Client: The target is a DUF6795 domain-containing protein from Microbulbifer: MSLFTKDEVFLFSPVNGYLTYENSPTQNTSVKRVVECDGKTYEDITVTDSYGHFSFEPLTKLERNLLPKEFVSHQKIIVNHKGKDYLIWETVKRSEELNSELEGQKLDFECEITDEYKFIHMTFNSVGTNCKLKTQDS

The starting nanobody, numbered sequentially along its chain, is: QLQLVESGGGLVQAGGSMRLSCAASGSSSTYTSGWHRQAPGKQRELVAAISSGRTYYDDSVKGRFTISRDNTKNTVYLQMNSLKVEDTAVYYCARLAETGDYLRRYWGQGTQVTVSS

In silico complex, binder last:
């Protein structure tokens, strides 16, 4: 008998990304994911392939509280290109569900690292990014 | 040190099935395991991932591929059914695990899957 069902929550939904620098693919470039949730920081690094592509598996944790609590996961993605750091993604994920960062859309980024960093206002959060993001299509 | 060894690749006819295995050695706390693939002349892509209770699949493989885990063997599997020529690629397993105060991603060396018509 189980009195408690614990769901795994998404701290950062899976990501596929494509990086360019001055319109050329960035190969073998370090990409760092940073998550802060409930006072704990999670960091991991991946590296772009010869075509400038990177990906992150979802980052999750097991939620153990029985009572509703405000879920807040602070997210950043930072690229180190030739020794210089560029922030390409920043938001607050306010829902435990897959892909809530972009209101259900997959996190599929096309990023020119030198592009202007902008804030895009979503219904429940703002996304800071210099990447082109897909929005839901009709 | 966590080390990953893939096995199970090879040649298979379209419509066939194949099971890939990724055995881990060494000790670590694992957050997520995944399979990526890279076809000739194409970018590497995440195919499937598994955490303690959830799975993720790319749309191109959903319904045909199944990721699973056997914790007693410290092994992650990718069952690939209804294979298509487009599934031809080098498949890499990855494991996101704690190292000190941060997470480190470990990769296998890759295993070739070739789907012939």
């Amino acid at each position: 008998m189980s009195l408690f069902t614990k769901d795994e929550v998404f701290l950062f939904s899976p990501v596929n990304g494509y990086l360019t620098y001055e319109n050329s693919p960035t190969q073998n470039t370090s990409v760092k994911r940073v998550v802060e949730c409930d006072g704990k920081t999670y960091e991991d690094i991946t590296v772009t392939d010869s075509y400038g592509h990177f990906s992150f598996e979802p980052l999750t944790k097991l939620e153990r509280n029985l009572l509703p609590k405000e879920f807040v996961s602070h997210q950043k993605i930072i690229v180190n290109h030739k020794g210089k750091d560029y922030l390409i993604w920043e938001t607050v994920k306010r829902s435990e569900e897959l892909n809530s960062e972009l209101e259900g859309q997959k996190l599929d980024f096309e990023c020119e690292i030198t592009d202007e960093y902008k804030f895009i206002h979503m219904t429940f959060n703002s996304v800071g990014t210099n990447c082109k993001l897909k929005t839901q299509d009709s | 040190q966590l080390q990953l060894v893939e096995s199970g690749g090879g040649l298979v006819q379209a419509g066939g099935s194949m099971r890939l295995s990724c055995a881990a050695s060494g000790s670590s706390s694992t957050y997520t395991s995944g399979w990526h693939r890279q076809a000739p002349g194409k970018q590497r892509e995440l195919v499937a991932a598994i955490s303690s209770g959830r799975t993720y699949y790319d749309d191109s493989v959903k319904g045909r591929f199944t990721i699973s885990r056997d914790n007693t063997k410290n092994t992650v599997y990718l069952q690939m059914n209804s294979l298509k020529v487009e599934d031809t690629a080098v498949y890499y397993c990855a494991r996101l695990a704690e190292t000190g105060d941060y997470l480190r991603r470990y990769w296998g060396q890759g295993t070739q899957v070739t789907v012939s018509s």

Consultant: Every structure and effect described here comes from computational prediction rather than measurement.

Client: Does changing binder serine 51 to alanine give tighter binding than the starting template?

Consultant: No, it is predicted to bind less tightly. Ser51 in CDR2 hydrogen-bonds to target Glu8. Alanine lacks the hydroxyl for that bond, which may explain why the variant has no reliable placement.

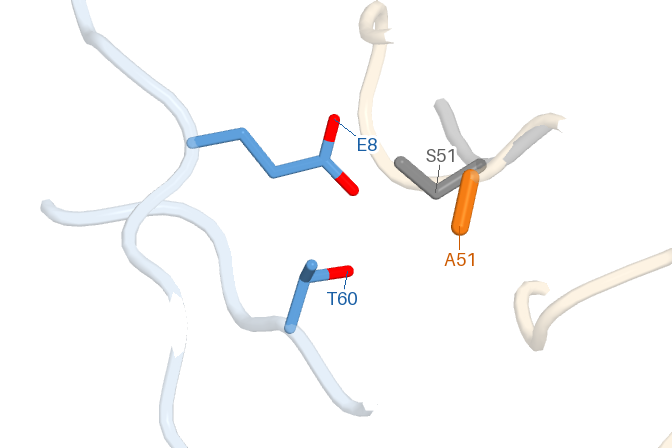
Serine 51 to alanine, overlaid on the template's pose near target Glu8 and Thr60, with the old side chain gray, the new one orange and target residues blue. Throughout, dashed lines are the polar contacts of just the one model drawn; some don't hold up in repeat predictions, and the text doesn't count them.

Client: How would the binder fare with leucine 103 and arginine 105 both changed to tyrosine?

Consultant: Likely worse than the template. In CDR3, Leu103 pairs its backbone with that of target Glu43, while Arg105 forms salt bridges with target Asp44 and Glu57. Losing that positive charge is a plausible cause, but the changes come together and the new pose is uncertain.

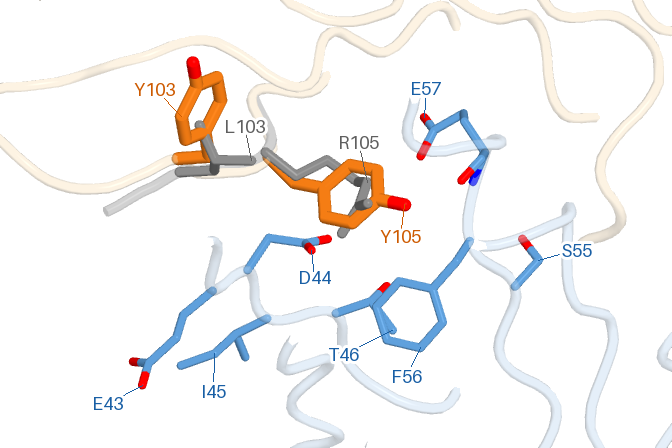
Leucine 103 and arginine 105 to tyrosine, overlaid on the template's pose near target Glu43, Asp44 and Glu57.

Client: Would serine 52 to arginine with leucine 103 to isoleucine outcompete the template?

Consultant: No, it is expected to lose. In the template, Ser52 bonds to target Glu8 through both backbone and side chain, and Leu103 bonds to target Glu43. The variant cannot be placed reliably, so neither change can be singled out.

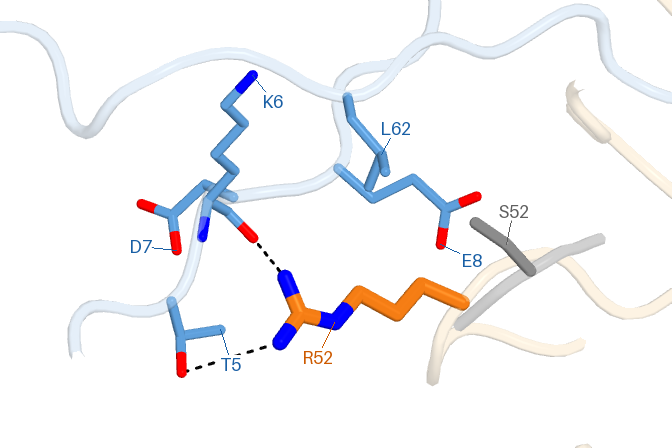
Serine 52 to arginine near target Asp7, Glu8 and Leu62.

Client: Quick check on tyrosine 31 to glutamine: gain, loss or wash?

Consultant: A large predicted gain, and this becomes the template. Tyr31 in CDR1 hydrogen-bonds to target Lys40 and rests against Tyr42. Gln31 instead lies against target Leu59, which binder Leu103 now also reaches. The slimmer, flexible side chain may let these loops settle better.

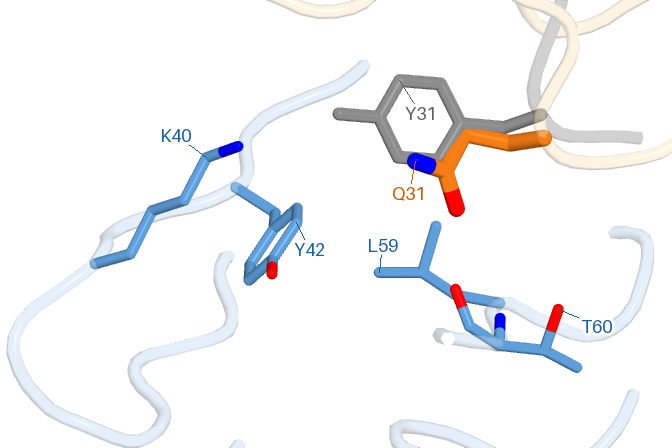
Tyrosine 31 to glutamine near target Lys40, Tyr42 and Leu59.

Client: Does serine 51 to tyrosine with arginine 105 to lysine reduce binding?

Consultant: Yes, predicted binding falls sharply, with no dependable pose. Tyrosine may be too large where Ser51 meets target Glu8 and Thr60. Lysine keeps the charge but may not reach target Asp44, Glu57 and the Ile45 backbone together, as arginine's forked tip does.

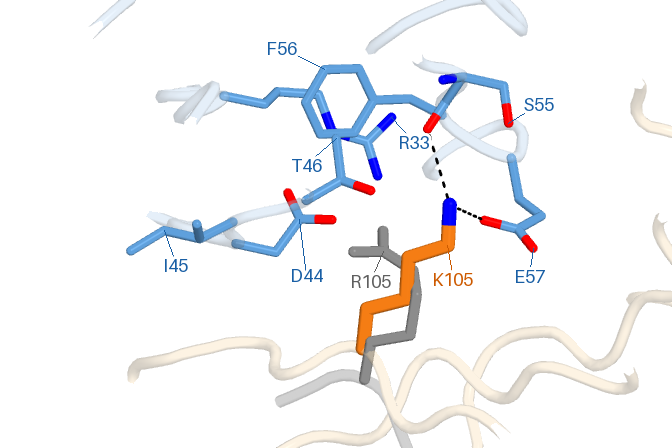
Arginine 105 to lysine near target Asp44, Ile45 and Glu57.

Client: Is serine 52 to arginine with tyrosine 102 to lysine worse at binding than the template?

Consultant: No, it is predicted to be better, and both changes carry forward. Arg52 keeps serine's backbone bond to target Glu8 and its contact with Leu62. Tyr102 has no steady partner, while Lys102 just grazes target Glu43. Added positive charge may suit this acidic surface, though the contacts explain little.

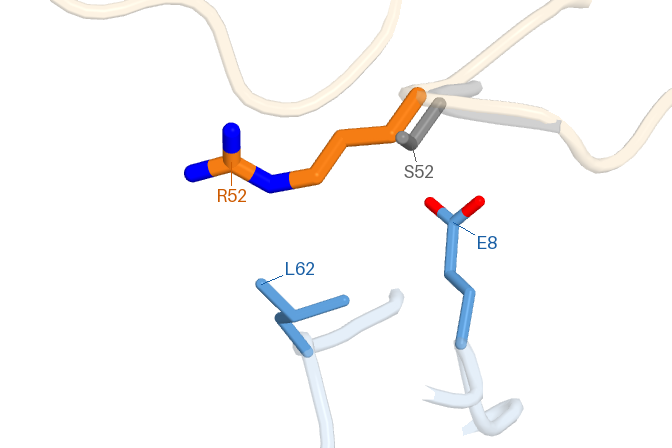
Serine 52 to arginine beside target Glu8 and Leu62.

Client: Does the alanine 94 to serine variant bind more tightly?

Consultant: No, less tightly in the prediction. Ala94 only brushes target Glu57. Serine hydrogen-bonds to it, but binder His36 loses its own bond to that glutamate. One bond replaces another, perhaps without repaying the cost of taking a hydroxyl out of water.

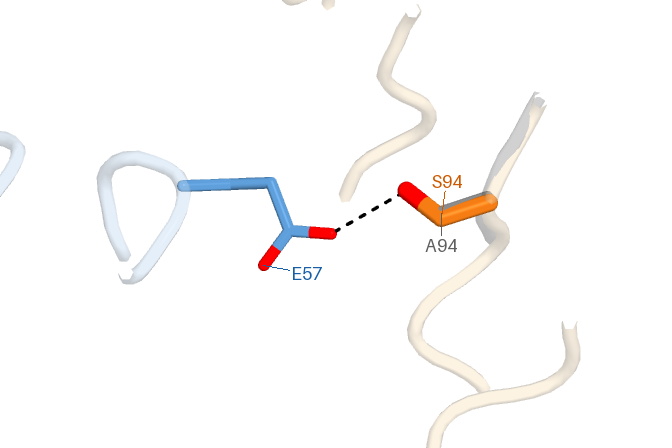
Alanine 94 to serine beside target Glu57.

Client: Were the binder to carry glutamine 31 to tyrosine and arginine 54 to asparagine, how would it fare?

Consultant: Likely far worse than the template. Tyr31 returns to target Lys40 and Tyr42, and binder Leu103 stops resting against target Glu43. Asn54 still bonds to target Glu8 and touches Phe10, but loses arginine's packing against Glu8. The earlier single change at 31 suggests tyrosine bears some of the blame.

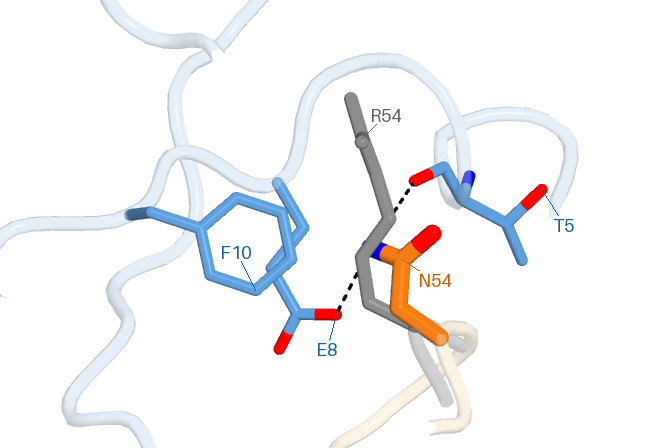
Arginine 54 to asparagine near target Glu8 and Phe10.

Client: Would alanine 49 to threonine with glycine 53 to leucine outcompete the template?

Consultant: Yes, it is expected to, and it becomes the template. Thr49 sits against target Pro58, as alanine does. Leu53 keeps glycine's backbone bond to target Glu8 and adds packing against Asp7, Glu8 and Leu62. Binder Tyr56 and Leu96 gain contacts, while Gln31, Thr32 and His36 lose some. Burying more surface may outweigh those losses, but neither change is tested alone.

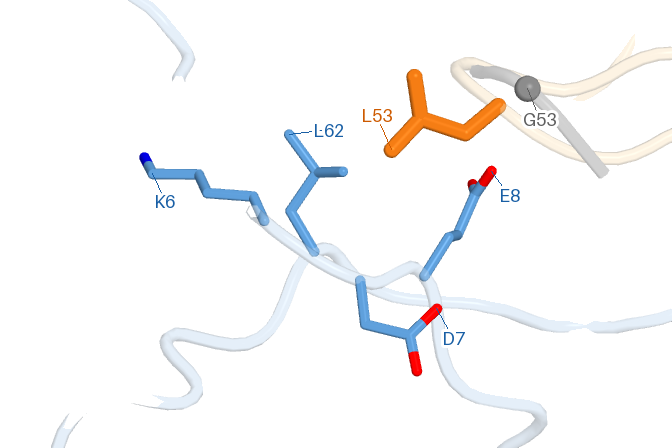
Glycine 53 to leucine near target Asp7, Glu8 and Leu62.

Client: Does arginine 105 to tyrosine alone reduce binding?

Consultant: Yes, the predicted drop is large, and the pose becomes uncertain. A neutral ring cannot replace the salt bridges to target Asp44 and Glu57. Arginine appears to suit this site despite the like charge of target Arg33 nearby.

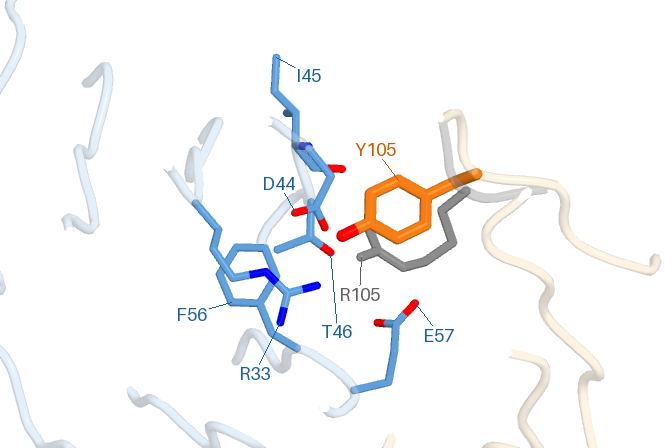
Arginine 105 to tyrosine, overlaid on the template's pose near target Arg33, Asp44 and Glu57.

Client: Is threonine 49 to methionine with arginine 52 to asparagine a gain, a loss or a wash?

Consultant: A large predicted loss. Position 49 still meets target Pro58, and 52 still meets target Glu8 and Leu62. However, binder Thr32 loses target Glu57, and binder Arg44 loses its bond to target Asp49. Methionine's bulk may shift the fit, or the missing charge may matter.

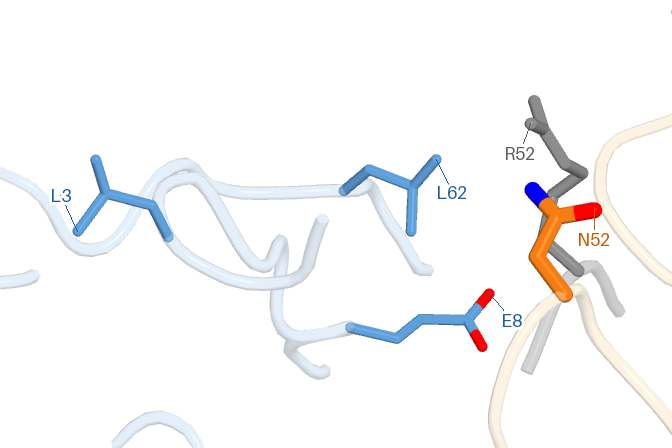
Arginine 52 to asparagine near target Glu8 and Leu62.

Client: Is the lysine 102 to asparagine variant worse at binding?

Consultant: No, they are predicted to be comparable, and the template keeps lysine. Lys102 now forms a salt bridge with target Glu43, which asparagine hardly reaches. That bridge apparently adds little.

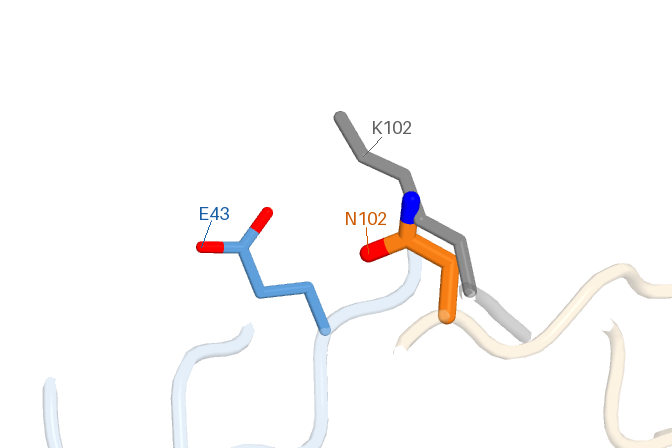
Lysine 102 to asparagine beside target Glu43.

Client: Does threonine 49 to isoleucine with serine 51 to arginine tighten binding?

Consultant: No, modelled binding is far weaker, with no trustworthy placement. Thr49 lies against target Pro58 and Ser51 bonds to target Glu8. Both replacements are larger, so crowding may outweigh any attraction between arginine and that glutamate.

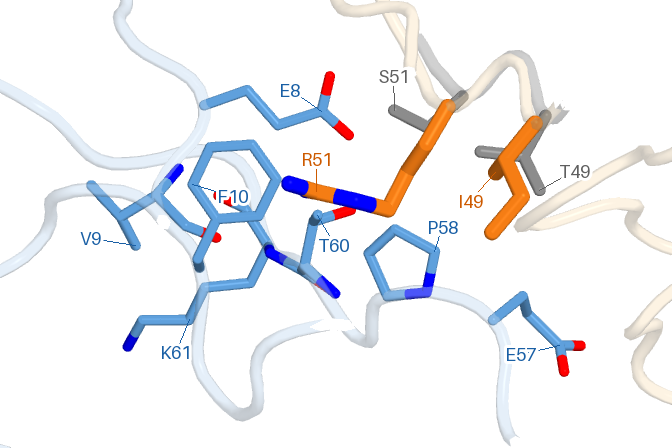
Threonine 49 to isoleucine and serine 51 to arginine, overlaid on the template's pose near target Glu8 and Pro58.

Client: How would leucine 53 to tryptophan with lysine 102 to isoleucine fare?

Consultant: Likely worse than the template. Trp53 keeps the backbone bond to target Glu8 but loses leucine's packing, and binder Tyr56 loses target Pro58. Ile102 gives up the bridge to target Glu43. Since that bridge seems dispensable, the bulky ring is the likelier cause.

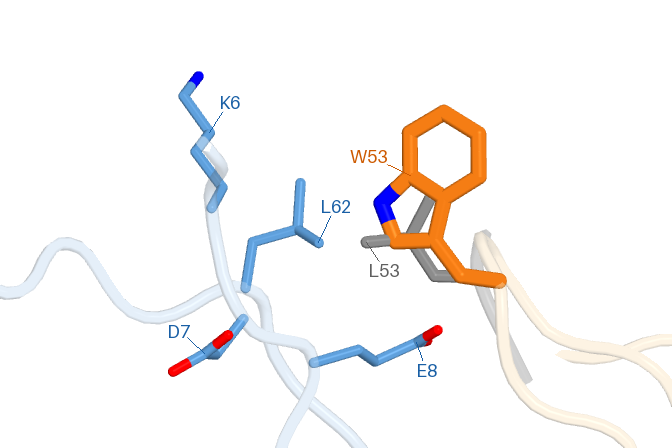
Leucine 53 to tryptophan near target Asp7, Glu8 and Leu62.

Client: Would glutamine 31 to phenylalanine with threonine 49 to lysine outcompete the template?

Consultant: No, it is expected to lose badly, and its pose is unresolved. Gln31 now only skims target Tyr42, Leu59 and Thr60, and phenylalanine may fit poorly there, as tyrosine seems to. Lysine would put a long, charged chain by the target's nonpolar Pro58. Either could be responsible.

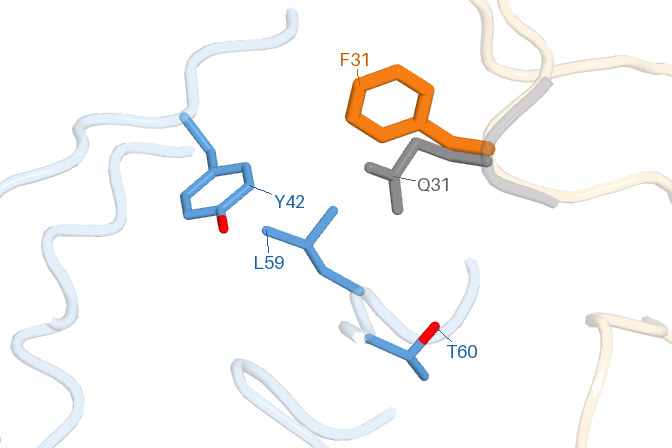
Glutamine 31 to phenylalanine, overlaid on the template's pose near target Tyr42, Leu59 and Thr60.

Client: Threonine 49 to lysine with leucine 96 to asparagine: gain, loss or wash?

Consultant: A large predicted loss, again without a reliable pose. Lysine may crowd target Pro58, while the more polar asparagine may forfeit Leu96's packing against target Asp44 and Glu57. Their effects cannot be separated.

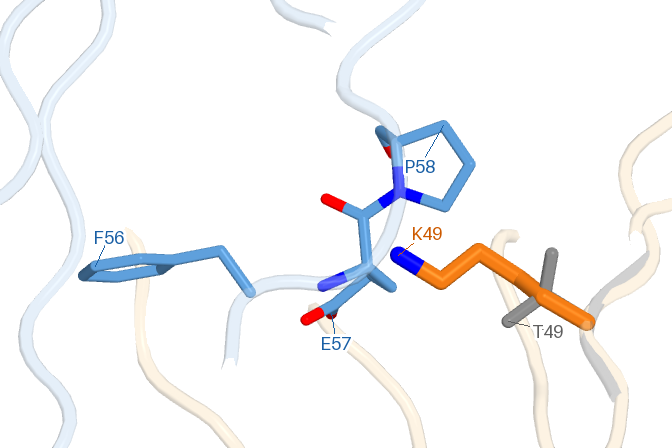
Threonine 49 to lysine, overlaid on the template's pose near target Phe56, Glu57 and Pro58.

Client: Does glutamine 31 to asparagine with arginine 52 to isoleucine reduce binding?

Consultant: Yes, it reduces predicted binding. Asn31 gains a bond to the backbone of target Thr60, and Ile52 retains arginine's contacts with target Glu8 and Leu62. Binder Tyr56 loses target Pro58, but contacts appear elsewhere, so they do not readily explain the drop. The lost charge might contribute.

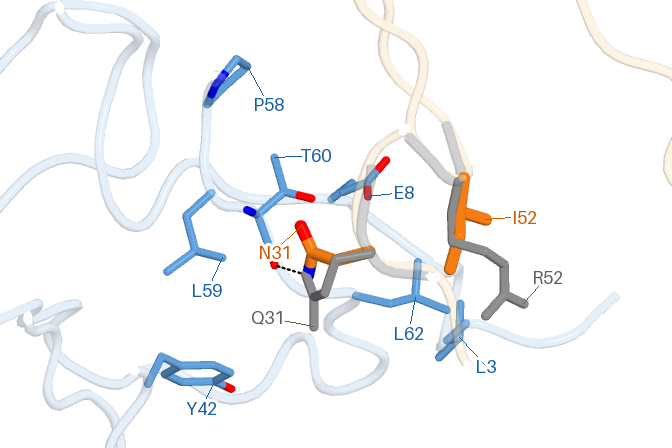
Glutamine 31 to asparagine and arginine 52 to isoleucine near target Glu8, Thr60 and Leu62.

Client: Is the arginine 54 to lysine variant worse at binding?

Consultant: No, the predictions are comparable, and arginine stays. Lysine loses the salt bridge to target Asp7 and the bond to Glu8's backbone. It keeps its own backbone bond to target Glu8 and still lies against Glu8 and Phe10, suggesting these contacts matter more.

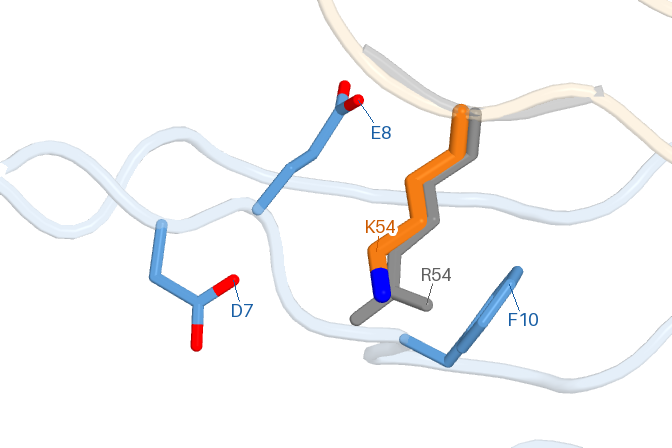
Arginine 54 to lysine near target Asp7, Glu8 and Phe10.

Client: Which design ranks highest overall?

Consultant: The template carrying Gln31, Thr49, Arg52, Leu53 and Lys102 is predicted to bind far better than the start, with a confidently modelled interface: QLQLVESGGGLVQAGGSMRLSCAASGSSSTQTSGWHRQAPGKQRELVATISRLRTYYDDSVKGRFTISRDNTKNTVYLQMNSLKVEDTAVYYCARLAETGDKLRRYWGQGTQVTVSS

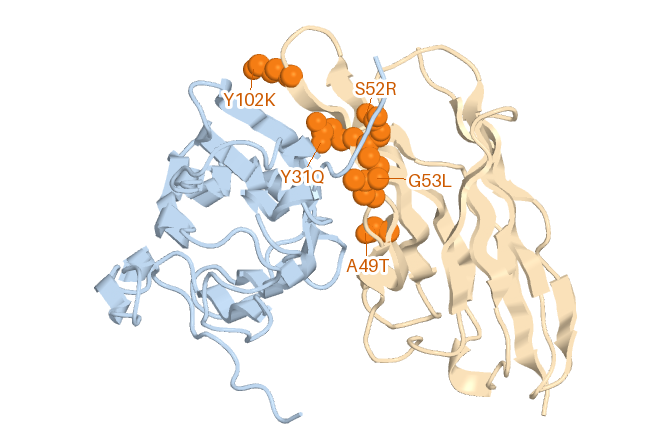
The final complex, with the target pale blue, the binder pale orange and side chains that differ from the start as orange spheres.

Client: What does this target want from a binder?

Consultant: The predictions favor a binder that grips two acidic patches. Around target Glu8, CDR2 supplies backbone bonds from positions 52 to 54 and a small hydroxyl side chain at 51. Arginine at 52 and leucine at 53 are favored, though each arrives with another change, and a long, positive arginine or lysine serves at 54. At target Asp44 and Glu57, the favored partner is binder Arg105, with Leu96 alongside and Leu103 pairing its backbone with target Glu43.

They also favor glutamine over an aromatic ring at binder position 31, and a small residue at 49 against target Pro58, while 102 accepts lysine or asparagine. They argue against bulk at 49 or 51, tryptophan at 53 and serine at 94, and strongly against replacing Arg105.